# Editing a minibinder against a Tox-PAAR-like domain

The target is a Tox-PAAR-like domain-containing protein from Alphaproteobacteria.

Target sequence: MSHSAARYTDKNNAIVCLSPDVCLTPRGSKDVAVPYMILSKLEASERTVKNVSFGGDEAFTMNSRTSTVTGNEAGTSGGVQSGVNTGWCRPQSNKTSFFVNGHQVIQDNCLHEMNCSGPDGSSNTLGKLMFVDTDGRGRDG

Starting binder: GDEDDEDEAEQNLTLKPDSNAIITIENDGDMIPISAKEILKLVKKNTDKIIKKGKKLYRVEARKEKEGKKGELTITIKVIKVQ

This is the structural model for those sequences.
Amino acid sequence: MSHSAARYTDKNNAIVCLSPDVCLTPRGSKDVAVPYMILSKLEASERTVKNVSFGGDEAFTMNSRTSTVTGNEAGTSGGVQSGVNTGWCRPQSNKTSFFVNGHQVIQDNCLHEMNCSGPDGSSNTLGKLMFVDTDGRGRDG
Amino acid sequence: GDEDDEDEAEQNLTLKPDSNAIITIENDGDMIPISAKEILKLVKKNTDKIIKKGKKLYRVEARKEKEGKKGELTITIKVIKVQ
Repeated sequence: MSHSAARYTDKNNAIVCLSPDVCLTPRGSKDVAVPYMILSKLEASERTVKNVSFGGDEAFTMNSRTSTVTGNEAGTSGGVQSGVNTGWCRPQSNKTSFFVNGHQVIQDNCLHEMNCSGPDGSSNTLGKLMFVDTDGRGRDG
Repeated sequence: GDEDDEDEAEQNLTLKPDSNAIITIENDGDMIPISAKEILKLVKKNTDKIIKKGKKLYRVEARKEKEGKKGELTITIKVIKVQ
């Protein structure tokens, strides 16, 4: 059963990178490229849907974003493609069978652009949404 | 039936009593839009809805899972290809 993404605040559900997030990292007088394993929790969501919820939290759709990743904090000179660390994530086009108000609901394994320079900015790596725990807000009812 | 996993699209969501949302569930290449008002009506009457798309028939089931303090309903919706 696929799980629909929402702005979950009490779960380990996250967008997890498929490839390392390569960021320029200060080493002495130079920057070096260092691979980081990153994730983004849906708690940091923006542009969620107000009139439909999953597990008590606002629905997360193709229009939604997360505002930060964790794991690349040391890469302060920024992603080799995006120029930032701790950046945004956005859903990549991926088929699901479920829409709310004309926007595709994000479900398990949906691909995301990660460590982006803004909510619609340049991407640095690719990840996917994973539900590590199926008992989030759904366990309330 | 015994082919629910292959011919069925199932989703869970929570709707306020006055929701004006439009829910669309895709099955077999067809986009099946159902208003929140219609979903809530199906739950209240405990009835199914049949939707015809060309020669295909879909059955829409809506089942209440939980009712919240402000009357919001958590609902399981199924769109089942029956023909």

Every structure and binding outcome here is a computational prediction, and none comes from an experiment.

## Leu13Gln, Leu15Ile, Ser19Thr

This design underperforms the starting binder by a wide margin in silico. No reliable pose emerges. Leu13, on the binder's first strand, originally packs against target Val52 and Phe54, while binder Leu15 and Ser19 only graze the target. Polar glutamine may suit that oily patch poorly, though the edits cannot be separated.

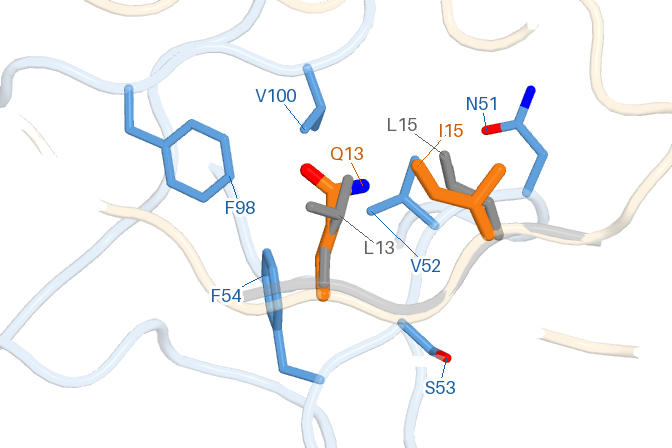
Leu13Gln and Leu15Ile overlaid on the earlier pose near target Asn51, Val52 and Phe54, with old side chains gray, new ones orange and target residues blue. Dashes in these pictures mark polar contacts in a single prediction; the discussion ignores those that don't recur across predictions.

## Ser19Asp, Thr24Tyr, Ile25Val

By the score, the result is far inferior to the current lead, still the starting binder. On the binder's second strand, Thr24 pairs backbones with target Phe99 and Ile25 rests on target Phe98. Changing both may disturb this pairing, but the new placement is too uncertain to tell.

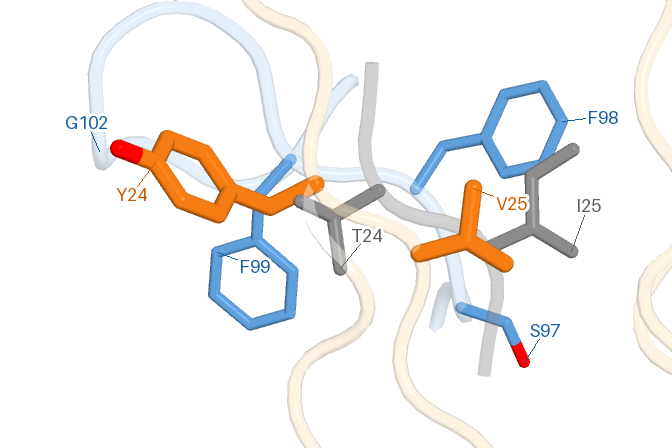
Thr24Tyr and Ile25Val beside target Phe98 and Phe99.

## Leu13Lys, Glu26Pro, Lys66Arg

The design underperforms badly in silico and has no dependable pose. Lysine brings charge to the hydrophobic site at binder position 13. Proline lacks an amide hydrogen, so it could break the backbone pairing of binder Glu26 with target Ser97.

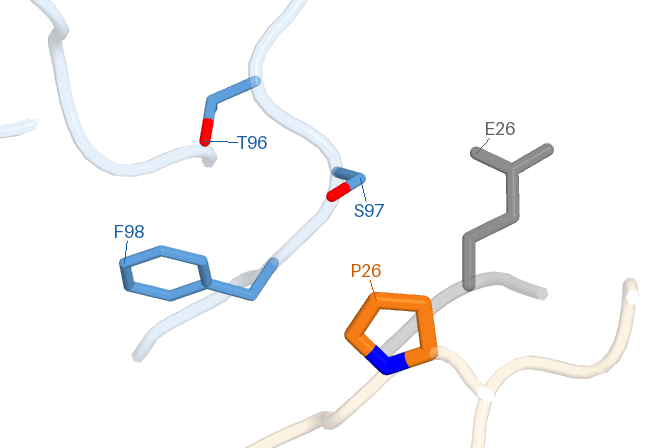
Glu26Pro near target Thr96, Ser97 and Phe98.

## Glu26Arg

This single edit is inferior by the score. Arginine can make the same backbone bonds to target Ser97 as glutamate, yet the pose becomes uncertain. The side chain therefore seems to matter, although the contacts do not reveal why.

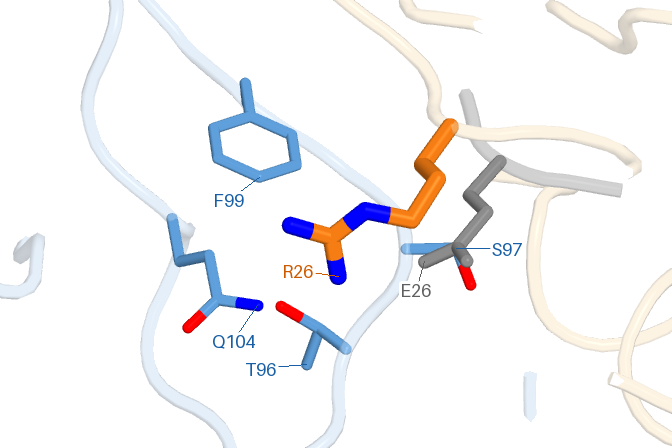
Glu26Arg near target Thr96, Ser97 and Phe99.

## Thr14Ser, Asn20Lys, Ala21Pro

Together these edits underperform heavily in silico, leaving the placement unresolved. In the current lead, Thr14 pairs backbones with target Ser53, and loop residue Asn20 hydrogen-bonds to target Asn51. Serine favors strands less than threonine, and lysine and proline could reshape the loop.

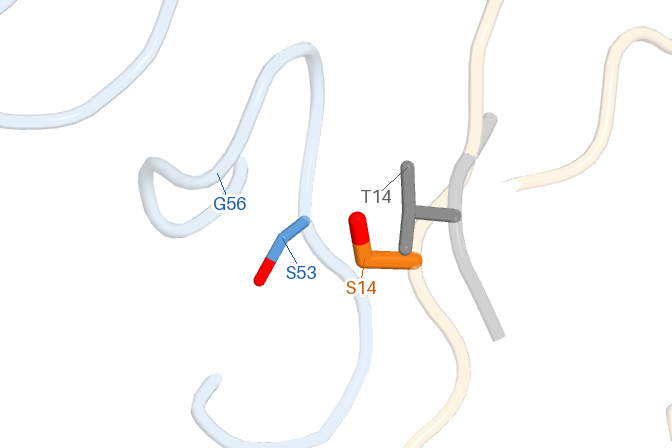
Thr14Ser beside target Ser53 and Gly56.

## Gln11Val, Thr24Glu, Lys41Asp

The score rates this design inferior. Binder Gln11 and Thr24 originally pack on target Phe98 and Phe99 respectively, while helical Lys41 has no steady target contact. Altered packing on these rings may be responsible, but no trustworthy pose confirms it.

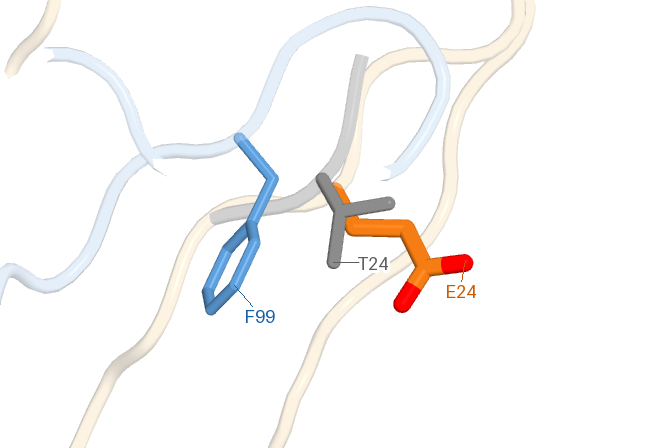
Thr24Glu overlaid on the earlier pose beside target Phe99.

## Leu13Ile, Leu15Lys, Ala21Asp

In silico, this combination falls far short of the current lead, with no settled pose. Isoleucine keeps binder position 13 hydrophobic but changes its shape. The other edits put charges close to target Val52, which could also be costly.

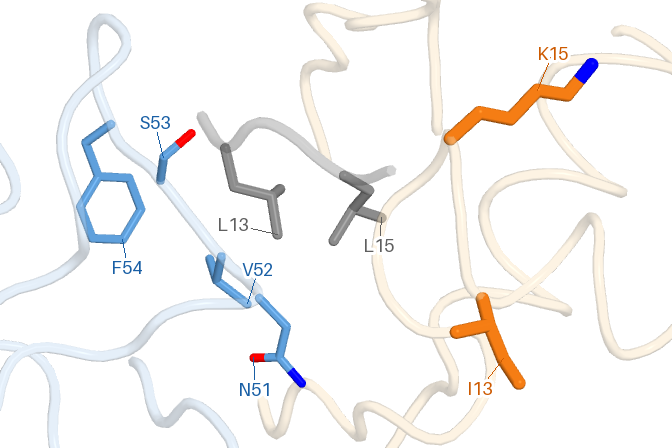
Leu13Ile and Leu15Lys overlaid on the earlier pose near target Asn51, Val52 and Phe54.

## Glu10Asp, Leu13Phe, Val82Ile

This design outperforms the starting binder in silico and becomes the current lead. The pose shifts, and binder Phe13 keeps leucine's contacts with target Val52 and Phe54 while also reaching Phe98. Binder positions 10 and 82 make no steady contact before or after. The larger ring is a plausible source of the gain, though it is not tested alone.

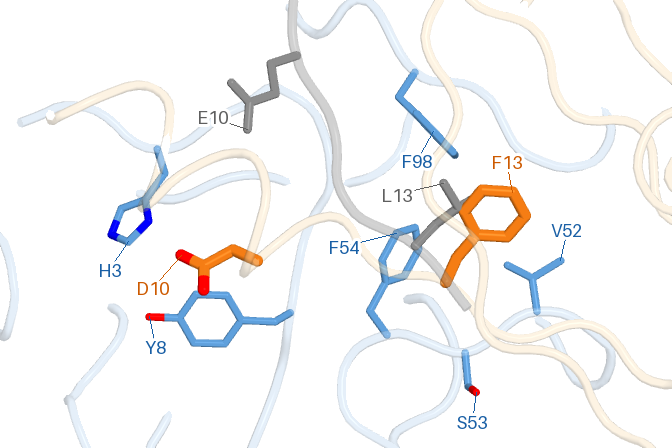
Leu13Phe and Glu10Asp with target Val52, Phe54 and Phe98.

## Asn20Asp

The design is about level with the current lead by the score, so Asn20 stays. Similarly sized aspartate preserves the hydrogen bond to target Asn51, and its charge brings no evident benefit.

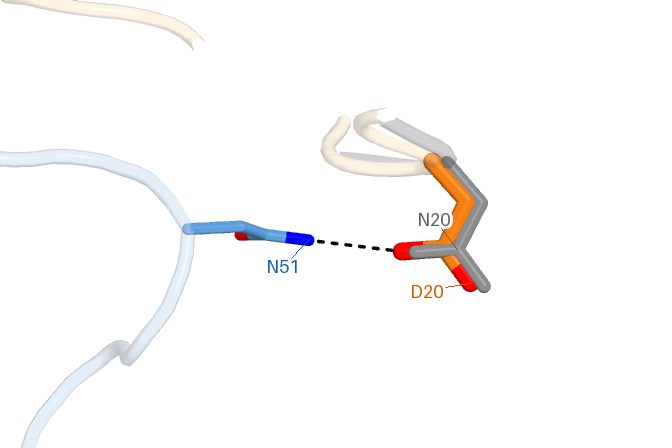
Asn20Asp beside target Asn51.

## Glu3Phe, Glu26Gln, Met31Thr

These edits prove far inferior by the score and yield no credible pose. Glutamine removes the binder's charge beside target Ser97. On the binder's third strand, threonine may be too short to reach target Phe99 as Met31 does.

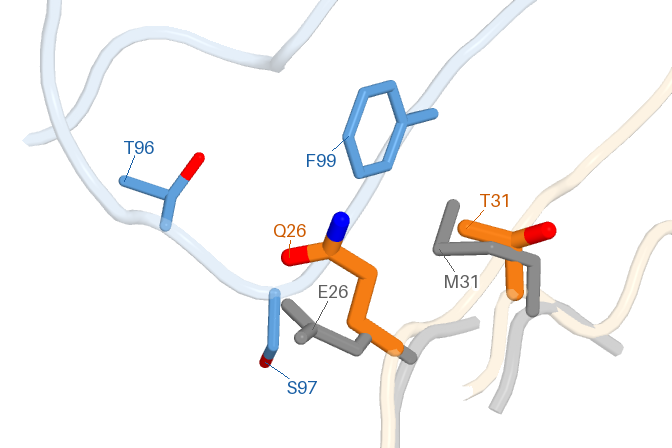
Glu26Gln and Met31Thr near target Ser97 and Phe99.

## Phe13Gln, Leu15Ile, Thr24Ser

The design underperforms sharply in silico, and its placement is unclear. Glutamine replaces the binder ring lying against target Val52, Phe54 and Phe98, and serine trims the side chain on target Phe99. Lost hydrophobic packing is a reasonable suspect.

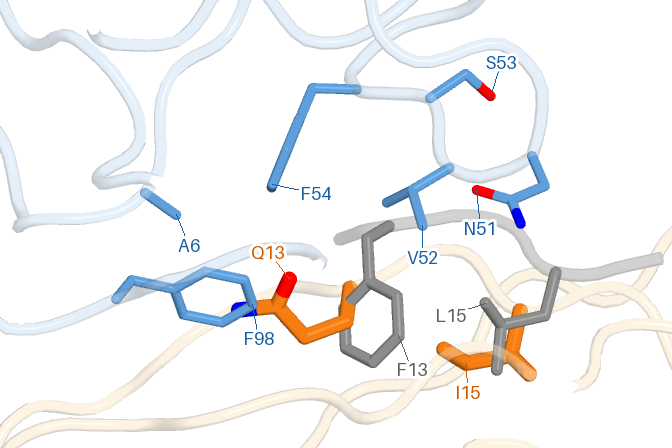
Phe13Gln and Leu15Ile overlaid on the earlier pose near target Val52, Phe54 and Phe98.

## Asp10Glu, Thr14Ile, Glu72Asp

By the score, this design is much inferior, and no firm pose results. Of the edited binder residues, only Thr14 has a steady contact, its backbone pairing with target Ser53. Isoleucine suits strands but lacks threonine's hydroxyl; the contacts leave the loss unexplained.

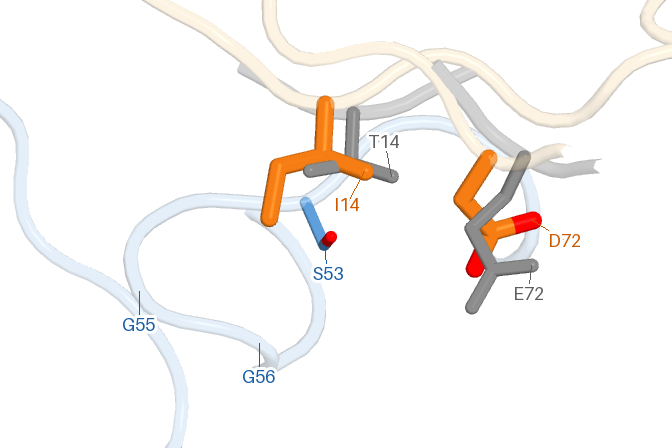
Thr14Ile and Glu72Asp, with target Ser53, Gly55 and Gly56.

## Ala9Val, Asn12Thr, Ile25Ala

The design is superior by the score, and all its edits carry forward. Binder Val9 packs on target Ser97 and Phe98, where alanine had no steady contact. The smaller Ala25 still touches target Phe98, and Thr12 only brushes target Phe54. Elsewhere, binder Phe13 gains target Val100 while Thr24 loses its packing on target Phe99. Valine and threonine favor strands, so a steadier first strand may add to the new packing.

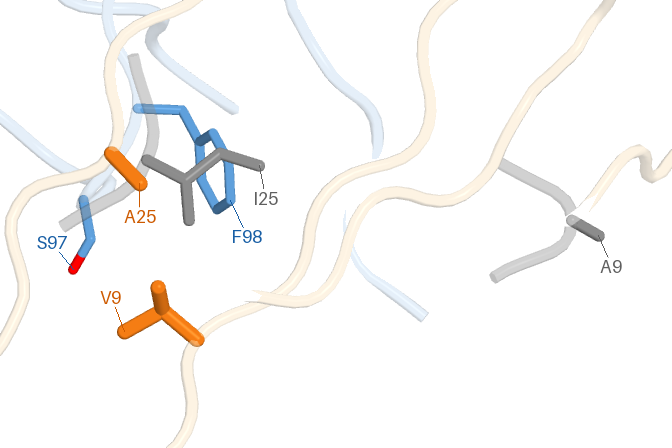
Ile25Ala and Ala9Val beside target Ser97 and Phe98.

## Leu15Thr

This edit outperforms the current lead by a large margin in silico and is kept. Binder Leu15 had packed on target Val52; Thr15 instead hydrogen-bonds to the backbone of target Asn51. Binder Thr24 regains its packing on target Phe99, while Phe13 loses target Phe98 and Val100, and Ser19 loses a bond to the target Asn51 backbone. The gain belongs to this edit, and suggests that a short hydrogen-bonding side chain suits the site.

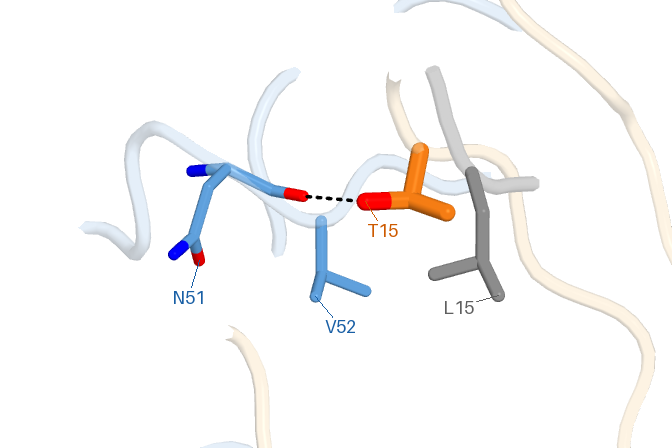
Leu15Thr beside target Asn51 and Val52.

## Gln11Glu, Phe13Tyr, Ala25Asn

The combination is far inferior by the score. Binder Gln11 had hydrogen-bonded to target Ser4 and packed on Phe54 and Phe98; in the shifted pose, glutamate makes only glancing contacts. Tyr13 retains target Val52 and Phe54, and Asn25 adds a bond to the target Ser97 backbone. However, binder Val9, Thr24 and Ile77 all lose some packing. Added polarity around the target's aromatic patch may cost more than the new bond returns.

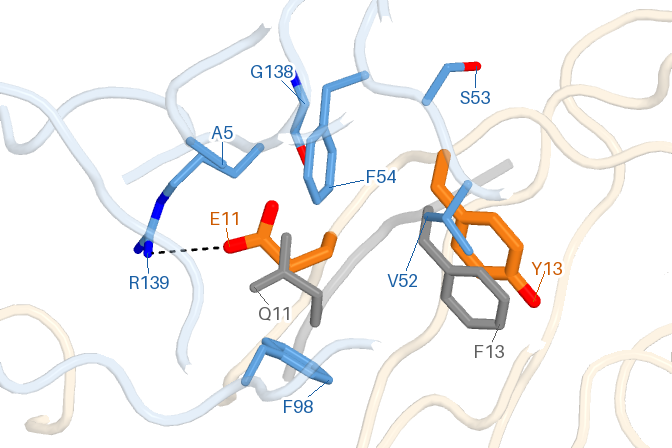
Gln11Glu and Phe13Tyr near target Val52, Phe54 and Phe98.

## Asp10Glu, Thr14Asp, Thr24Glu

This design underperforms markedly in silico. The pose shifts, and binder Asp14 trades the pairing with target Ser53 for a salt bridge to target Arg7 and a bond to the Gly55 backbone. Binder Glu24 keeps its backbone pairing with target Phe99 but not its packing, and position 10 remains peripheral. Binder Thr15 and Asn20 lose their bonds to target Asn51. The salt bridge apparently cannot offset the disrupted strand alignment.

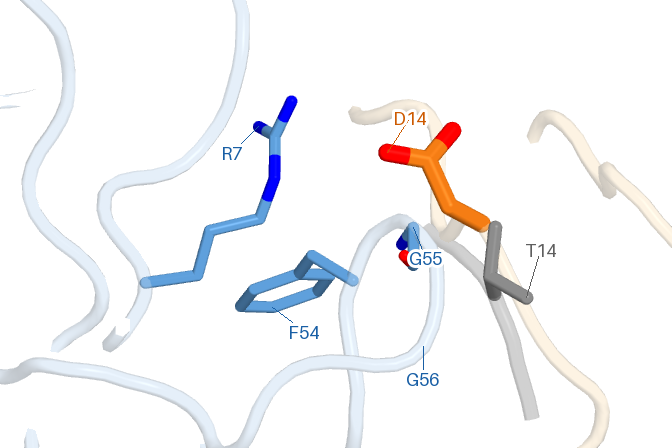
Thr14Asp, with the old binder overlaid on the new pose, near target Arg7, Phe54 and Gly55.

## What the predictions favor

The best design carries Ala9Val, Glu10Asp, Asn12Thr, Leu13Phe, Leu15Thr, Ile25Ala and Val82Ile. It is far superior to the starting binder by the score, with a confidently predicted interface.

Final binder: GDEDDEDEVDQTFTTKPDSNAIITAENDGDMIPISAKEILKLVKKNTDKIIKKGKKLYRVEARKEKEGKKGELTITIKVIKIQ

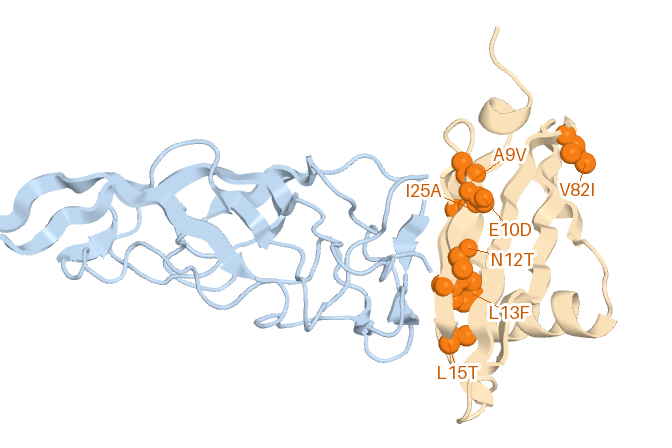
The whole final complex, with the target pale blue, the binder pale orange and side chains that differ from the start as orange spheres.

The predictions favor a binder that pairs backbones with two stretches of the target: binder Thr14 with target Ser53, and binder Ile22, Thr24 and Glu26 with target Asn101, Phe99 and Ser97. Every design that replaces Thr14, Thr24 or Glu26 fares worse, though only Glu26 is changed alone.

The target's hydrophobic surface is best served by binder Phe13 on Val52 and Phe54, binder Val9, Ile23, Ala25 and Ile77 around Phe98, and binder Met31 on Phe99. Binder Gln11 combines packing with a hydrogen bond to target Ser4. At target Asn51, the predictions favor short hydrogen-bonding side chains: threonine at binder position 15, the clearest single gain, and asparagine or aspartate at 20.

They argue against polar or charged replacements at binder position 13, proline or arginine at 26, and new polar contacts that come at the expense of strand pairing or aromatic packing.